User: The target is a glutaredoxin from Undibacterium, possibly just one domain of it.

Target sequence: MRNLLVLLLIVGAAWYWKKGYGKNDISFDKTGSPTVVLFTAPQCGEHCQISVRFLRERGVPFEEKQVVLEDDNDSNTKLWKKYSSGQLPVTLIGNEKIMGNSKWDMIAALGQNFGDQYFTQAERTYFKKHFQADGKPKVALYGTDWCPSCAQLRTDFKDSQIDFVDIDVEKSGEFNQMTRVMEIPGYPATWFGYTRVHGTSIGDVKRAMSP

Starting minibinder: MLSAEEFMEEIMEEFEEGEFEDYDEFFDYMEEEIAYYLKFNLGGDYEVEVEIEIDDFFDYYDNFIWAIKYALDFKGDELDDVGRGYRIRIRRIR

The predicted pose of the binder on its target:
């Protein structure tokens, strides 16, 4: 009886530790639902304020933790160093960690944890195209008919049997809004669901599809 | 780490000082600076090619700044970004 209780406690502790390993401790509420934590400091200036405004303008509930760079004993500074190597801002969204103020990294993390709840209406219009009717993510290619790298990527998708939405930015009738909202300076620009692909090769797209 | 705007400010300062004989020499300089930035910040080795249509450069400068921002945040194996008045190609060799 006593030895069985000790074994159950040891097994339970190991299972609890393994289950919690790698999770962000402070970006979940008491029910286990994802929350948003943003680390800032006054010295970060506009770089941090970009992330603050991004969250505020979208009505994202978040806790801002101001870091005191001069004080290693500050509780917010200790938390920040747990999640980063000295970058600011840092945003935690559930298990996602965003280093810096990248819009697309923030959008991907918000989408993965909350759906399109905190997206603008214009963003929802375009991101709806990035999903199948059953809600599964889909590759979306924003390109043109004159772009050689777009033509190559379309061929690579077909050869790899990757189903995709082919969006012609210049023939859409929405060029100015689409390029501004989706921040498309050139082509191709590719998403998988909420995730903007970092790069333009088939290998980069496949990597984004298999995180 | 330099922002895309800071990076381009430094590049344009070198261009304004008149050290380049022509635009092709300036583009070669920009290619080397992008490759150095990527190597210094991300490790590895990179081949970079930059093509700019000069008549369009100042008309599309804001778009080019966005393209540089994307290029300097390059985390993939290959980039071939084509826009009005420019093309940027990056390939990670290592």
């Amino acid at each position: 009886m006593r030895n069985l209780l000790v074994l159950l406690l040891i097994v339970g502790a190991a299972w609890y530790w393994k289950k919690g390993y790698g999770k962000n401790d402070i970006s979940f509420d008491k029910t286990g639902s994802p929350t948003v934590v943003l680390f800032t400091a006054p010295q970060c200036g506009e770089h941090c304020q970009i992330s603050v405004r991004f969250l505020r303008e979208r009505g994202v509930p978040f806790e801002e933790k101001q870091v005191v760079l001069e004080d290693d004993n500050d509780s917010n500074t200790k938390l920040w160093k747990k999640y980063s190597s000295g970058q600011l801002p840092v945003t935690l969204i559930g298990n996602e960690k965003i280093m810096g103020n990248s819009k697309w990294d923030m959008i991907a993390a918000l989408g993965q944890n909350f759906g399109d709840q905190y997206f603008t209406q214009a963003e929802r219009t375009y991101f709806k195209k990035h999903f199948q009717a059953d809600g599964k993510p889909k590759v979306a290619l924003y390109g043109t008919d004159w772009c050689p790298s777009c033509a190559q990527l379309r061929t690579d998708f077909k050869d790899s049997q990757i189903d995709f939405v082919d969006i012609d930015v210049e023939k859409s009738g929405e060029f100015n809004q689409m390029t501004r909202v989706m921040e498309i300076p050139g082509y191709p620009a590719t998403w998988f669901g909420y995730t903007r692909v970092h790069g333009t090769s088939i290998g980069d797209v496949k990597r984004a599809m298999s995180p | 780490m330099l922002s895309a705007e800071e990076f381009m400010e430094e590049i344009m300062e070198e261009f304004e000082e008149g050290e380049f004989e022509d635009y092709d020499e300036f583009f070669d300089y920009m290619e080397e600076e992008i490759a150095y930035y990527l190597k210094f910040n991300l490790g590895g080795d990179y081949e970079v090619e930059v093509e700019i249509e000069i008549d369009d450069f100042f008309d599309y400068y804001d778009n080019f700044i966005w393209a540089i921002k994307y290029a300097l945040d390059f985390k993939g194996d290959e980039l071939d970004d084509v826009g009005r008045g420019y093309r940027i190609r990056i390939r990670r060799i290592r």

Where does the binder sit?

Reply: It lies across target residues W146 to S149, E183 to Y187 and R196 to R207, using its third helix, second strand and nearby loops. Every structure here, like every gain, loss or neutral effect, is a computational estimate rather than a measurement.

The binder has 94 residues, so all higher numbers belong to the target. Each round modifies the parent sequence, meaning the best design so far.

User: E78 shares a backbone hydrogen bond with T200, and Y86 hydrogen-bonds to the backbone of P185 and G186. Would E78R with Y86E make a stronger or weaker binder?

Reply: Much weaker, by prediction, so the parent sequence stays. No reliable bound arrangement emerges. Losing the tyrosine's bonds may matter, but so may the charge reversal at 78.

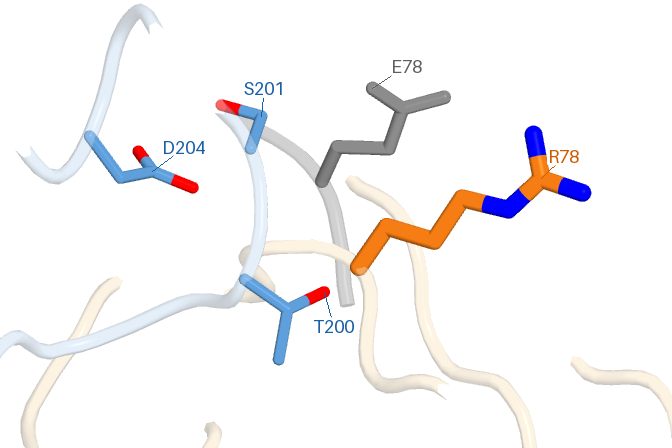
E78R is overlaid on the parent's pose near T200, S201 and D204, with the old side chain gray, the new one orange and target residues blue. Here and below, any dashes link polar atoms that lie close in one sampled model; the text counts only contacts that most of the models share.

User: K69 makes no lasting target contact, while V82 rests against W146 and pairs with the backbone of Y187. In what direction, if any, would K69N with V82F move binding?

Reply: Upward in the model, and both carry forward. F82 keeps the backbone bond and lies against C147, P148 and S149. On the helix, N63 gains packing and a hydrogen bond with P185, and W66 reaches I184. The ring plausibly covers more surface than valine, though its effect is not separated from K69N.

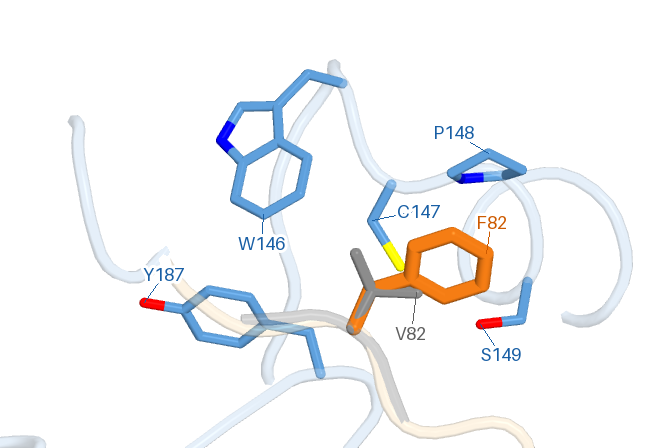
V82F is shown with W146 to S149 and Y187.

User: N63 has those P185 contacts, and the backbone of D80 hydrogen-bonds to S149 and T200. Is N63L with D80R deleterious?

Reply: Yes, it is predicted to be severely deleterious, and both are dropped. The binder cannot be placed with confidence. Leucine has no hydrogen-bonding side chain, and arginine adds bulk and opposite charge to the strand; either could be responsible.

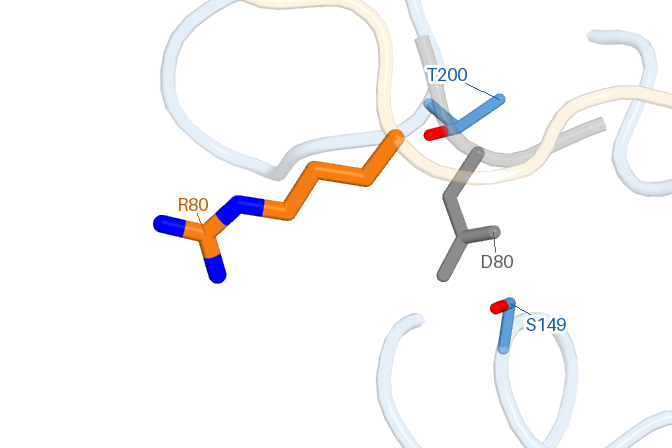
D80R is overlaid on the parent's pose beside S149 and T200.

User: Helix residue Y70 leans on P185 and R196, while strand residue D81 touches G186 and bonds to the backbone of Y187. Does Y70W with D81T give the target a stronger partner?

Reply: Yes, a stronger predicted partner, which becomes the parent sequence. W70 keeps the same neighbours, T81 only grazes Y187, and W66 loses E183. These contacts do not explain the gain.

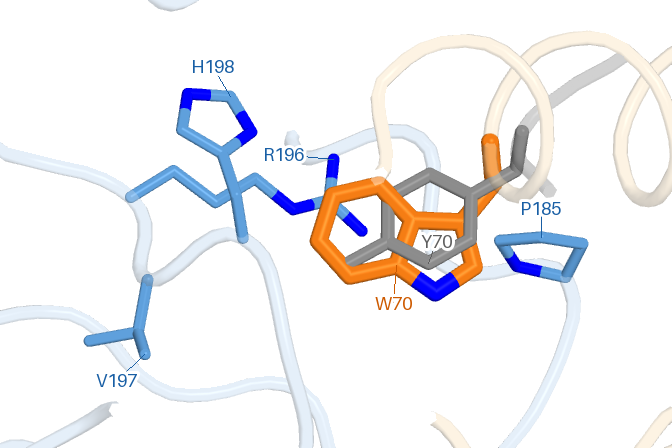
Y70W is shown with P185, R196, V197 and H198.

User: Loop residue G76 brushes H198 and D204. With G76A, does the binder become less sticky?

Reply: Yes, far less sticky in the prediction, so glycine stays. Alanine makes only faint contact with those residues, G199 and R207. The loop may need a backbone shape that glycine adopts more easily.

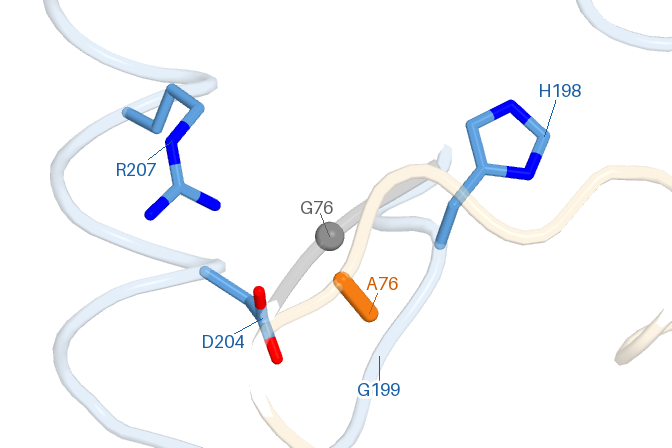
G76A is shown with H198, G199, D204 and R207.

User: D73, in the same loop, hydrogen-bonds to S102 and, through its backbone, to H198, but sits near the like-charged D105. If the parent sequence acquires D73N, which way would binding move?

Reply: Probably nowhere; computed binding stays about flat, and D73 is retained. N73 loses both bonds and just skims H198. Relief of charge repulsion may offset that loss.

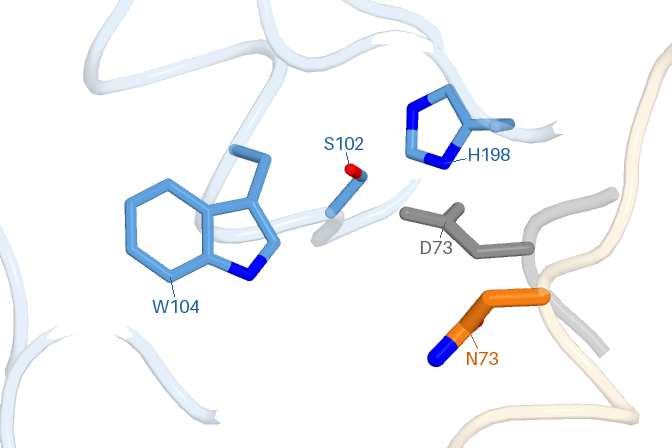
D73N is shown with S102, W104 and H198.

User: Strand residue L79 grazes T200, and Y86 bonds to the backbone of P185. Would you call L79D with Y86F stronger or weaker?

Reply: Neither; predicted binding is comparable, and the parent sequence stands. D79 meets G199, while F86, lacking the hydroxyl, loses the bond and hardly reaches P185. W66 regains E183 and T81 contacts G186, so gains and losses may cancel.

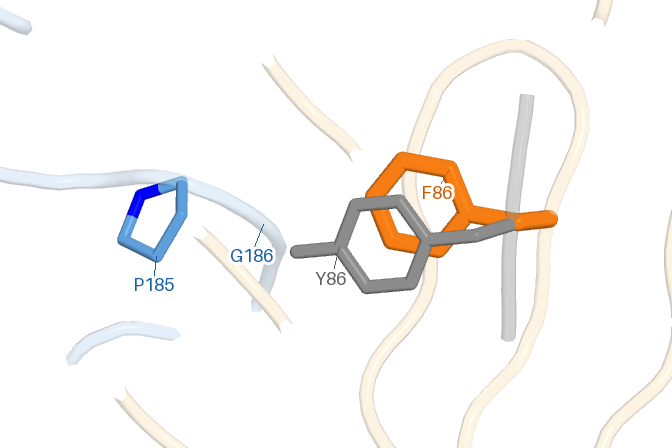
Y86F is shown with P185 and G186.

User: I34, in the second helix, has no persistent target contact. In what direction, if any, would I34V move binding?

Reply: Upward, as computed, and it joins the parent sequence. V34 also stays off the target, yet W66 picks up E183 and W70 adds W104 and H198. K75 loses its D105 salt bridge and H198 contact. The smaller side chain may act indirectly, changing how the binder's helices settle.

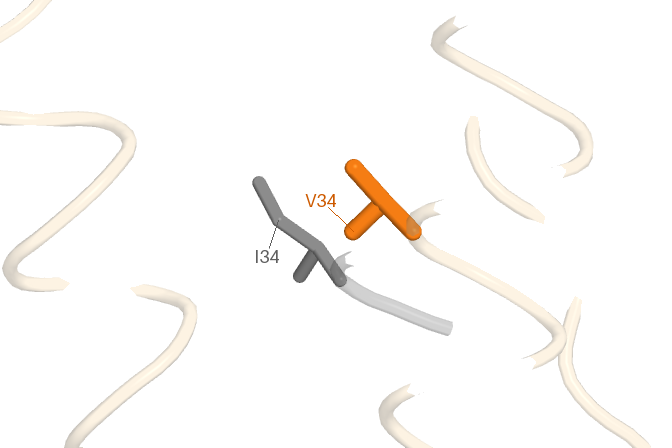
I34V is shown with no target residue near enough to draw.

User: L79 now lightly touches H198, G199 and T200. Is L79D alone deleterious?

Reply: Yes, strongly so in the model, and leucine stays. No dependable complex is predicted. The same substitution is tolerated alongside Y86F and I34, so the cost of replacing this nonpolar residue with a charged one seems to depend on the surrounding sequence.

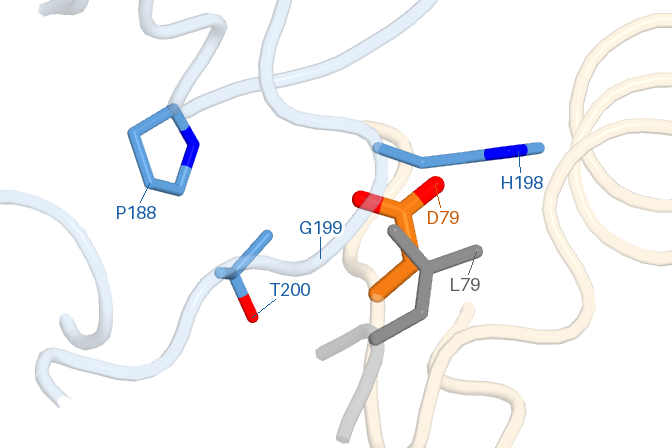
L79D is overlaid on the parent's pose near P188 and H198 to T200.

User: This round combines G44P, D77E and F82Y. Loop residue G44 has no stable target contact, D77 forms a salt bridge with R207 and a backbone bond to D204, and F82 covers W146 to S149. Does the target get a stronger partner?

Reply: Yes, the modelled partner is stronger, and all three carry forward. E77 trades the salt bridge for a hydrogen bond to S201, keeping its backbone bond to the like-charged D204. Y82 preserves the ring's contacts, and P44 remains off the interface. Glutamate's reach or a loop stiffened by proline could help, but no substitution is isolated.

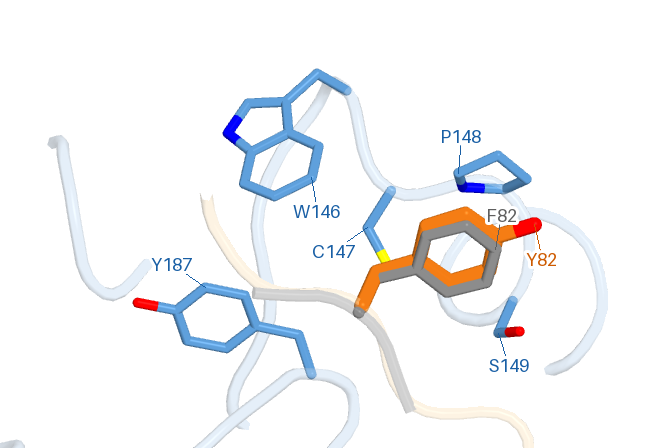
F82Y is shown with W146 to S149 and Y187.

User: W66 lies across E183, I184 and P185, E77 bonds to S201 and D204, and L79 skims H198 to T200. With W66F, E77Y and L79F, does the binder become less sticky?

Reply: Yes, it is expected to be much less sticky, and none is kept. Its placement on the target becomes uncertain. A smaller ring at 66 could lose packing, or the other new rings could crowd the site.

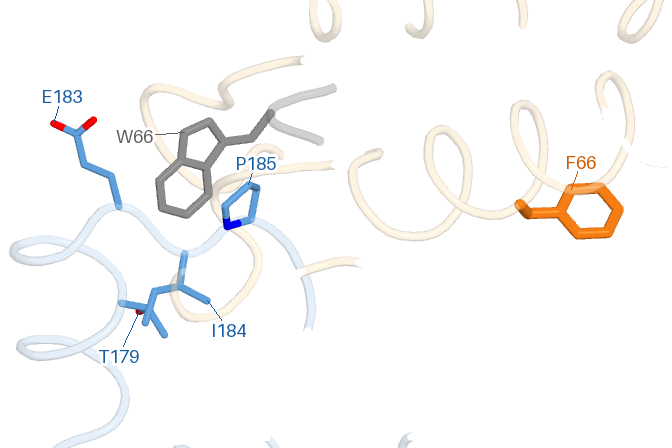
W66F is overlaid on the parent's pose near T179 and E183 to P185.

User: T81 now bonds to the backbone of Y187, while loop residue R84 rests on W146 and forms a salt bridge with E170. If the parent sequence acquires T81L and R84K, where does binding go?

Reply: Probably nowhere; the estimate is about level, and neither is adopted. L81 exchanges the hydrogen bond for packing along P185 to Y187, perhaps an even trade. K84, also long and positive, keeps both of arginine's contacts.

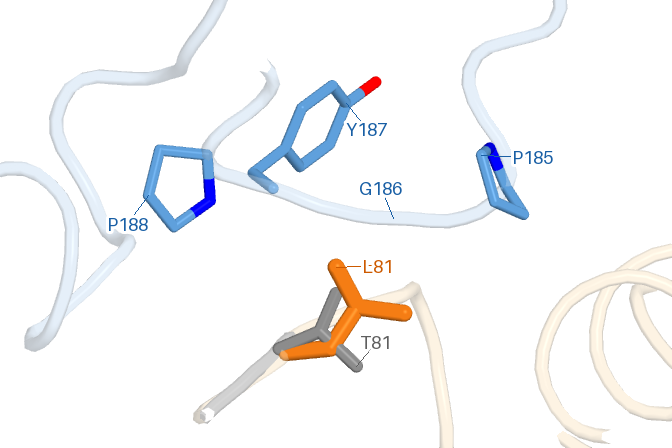
T81L is shown with P185 to P188.

User: Loop residue F74 sits against H198 and G199, D80's backbone bonds to S149 and T200, and Y86 bonds to P185. Would F74Q, D80S and Y86F make a stronger or weaker binder?

Reply: Far weaker, by prediction, so the parent sequence holds. S80 keeps the backbone bonds and adds a side-chain bond to S149, but Q74 and F86 scarcely touch the target. W66 loses E183 and I184, and W70 loses W104, although K75 recovers D105 and H198. Lost aromatic packing is a plausible cause.

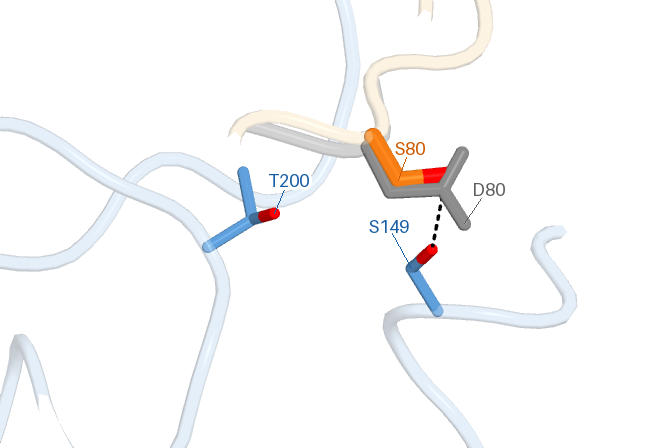
D80S is shown with S149 and T200.

User: With F74 on H198 and G199, and Y82 covering W146 to S149, in what direction would F74L with Y82H move binding?

Reply: Sharply downward in the model, and both are discarded. H82 retains tyrosine's contacts and adds a hydrogen bond to S149, while L74 only brushes its neighbours. W70 shifts from W104 and R196 toward G186 and T200. Leucine may be a poor replacement for the flat ring, though histidine could also contribute.

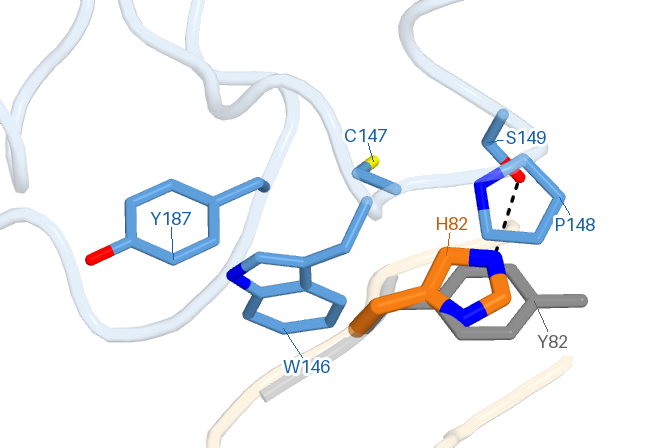
Y82H is shown with W146 to S149 and Y187.

User: Is F74L deleterious when paired with R84W, replacing both the ring on H198 and G199 and the arginine that contacts W146 and E170?

Reply: Yes, the predicted loss is large, and the parent sequence is unchanged. L74 again makes only faint contact. W84 gives up W146 and the salt bridge, instead hydrogen-bonding to E170 and touching F175, T179, I184, G186 and Y187. Y60, N63 and W70 gain contacts, but W66 loses I184, and W70 loses W104 and its H198 bond. The recurring loss of F74 looks costly, though it is never tested alone.

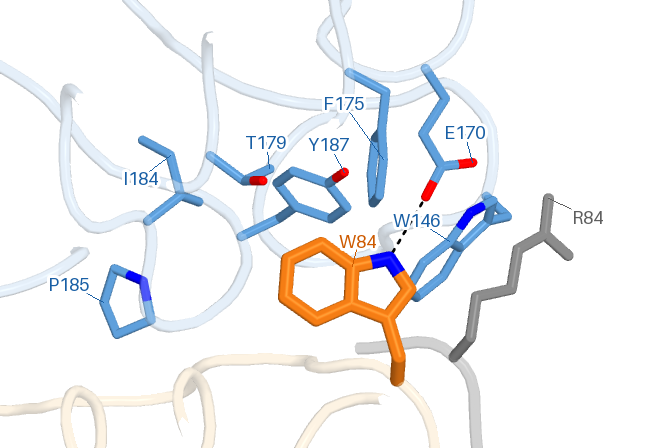
R84W is shown with W146, E170, F175, T179, I184 and Y187.

User: Which design is best overall, and what does this target want?

Reply: The best carries I34V, G44P, K69N, Y70W, D77E, D81T and V82Y, and is predicted to bind far better than the start.

Its sequence: MLSAEEFMEEIMEEFEEGEFEDYDEFFDYMEEEVAYYLKFNLGPDYEVEVEIEIDDFFDYYDNFIWAINWALDFKGEELDTYGRGYRIRIRRIR

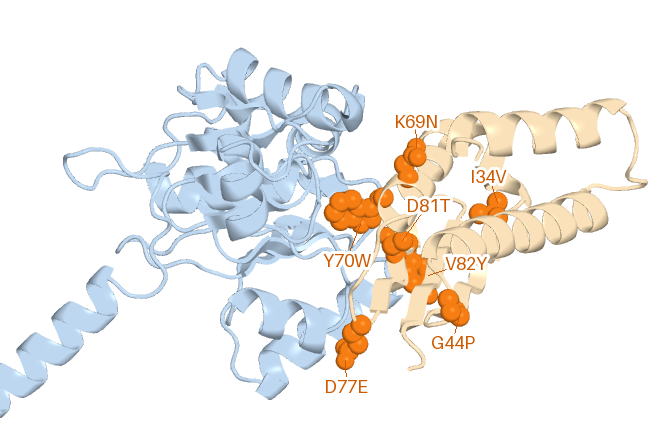
The final complex shows the target in pale blue and the binder in pale orange, with side chains that differ from the start as orange spheres.

The predictions favor a strand held by backbone hydrogen bonds, from binder positions 78 and 80 to T200 and from 82 to Y187, surrounded by aromatic side chains. These are tryptophan at 66 over E183 to P185, tryptophan at 70 among W104, P185, R196 and H198, phenylalanine at 74 against H198 and G199, and phenylalanine or tyrosine at 82 over W146 to S149.

Polar contacts complete the modelled interface: E77 reaches S201, Y86 bonds to P185, and arginine or lysine at 84 pairs with E170. Position 81 appears to accept threonine or leucine. Single substitutions support valine at 34, glycine at 76 and, with V34 present, leucine over aspartate at 79.

Less certainly, because these changes come in combinations, the predictions favor avoiding arginine at 78 or 80, glutamate at 86, a smaller ring at 66 and loss of the ring at 74. Extra contacts elsewhere do not rescue the variants lacking F74.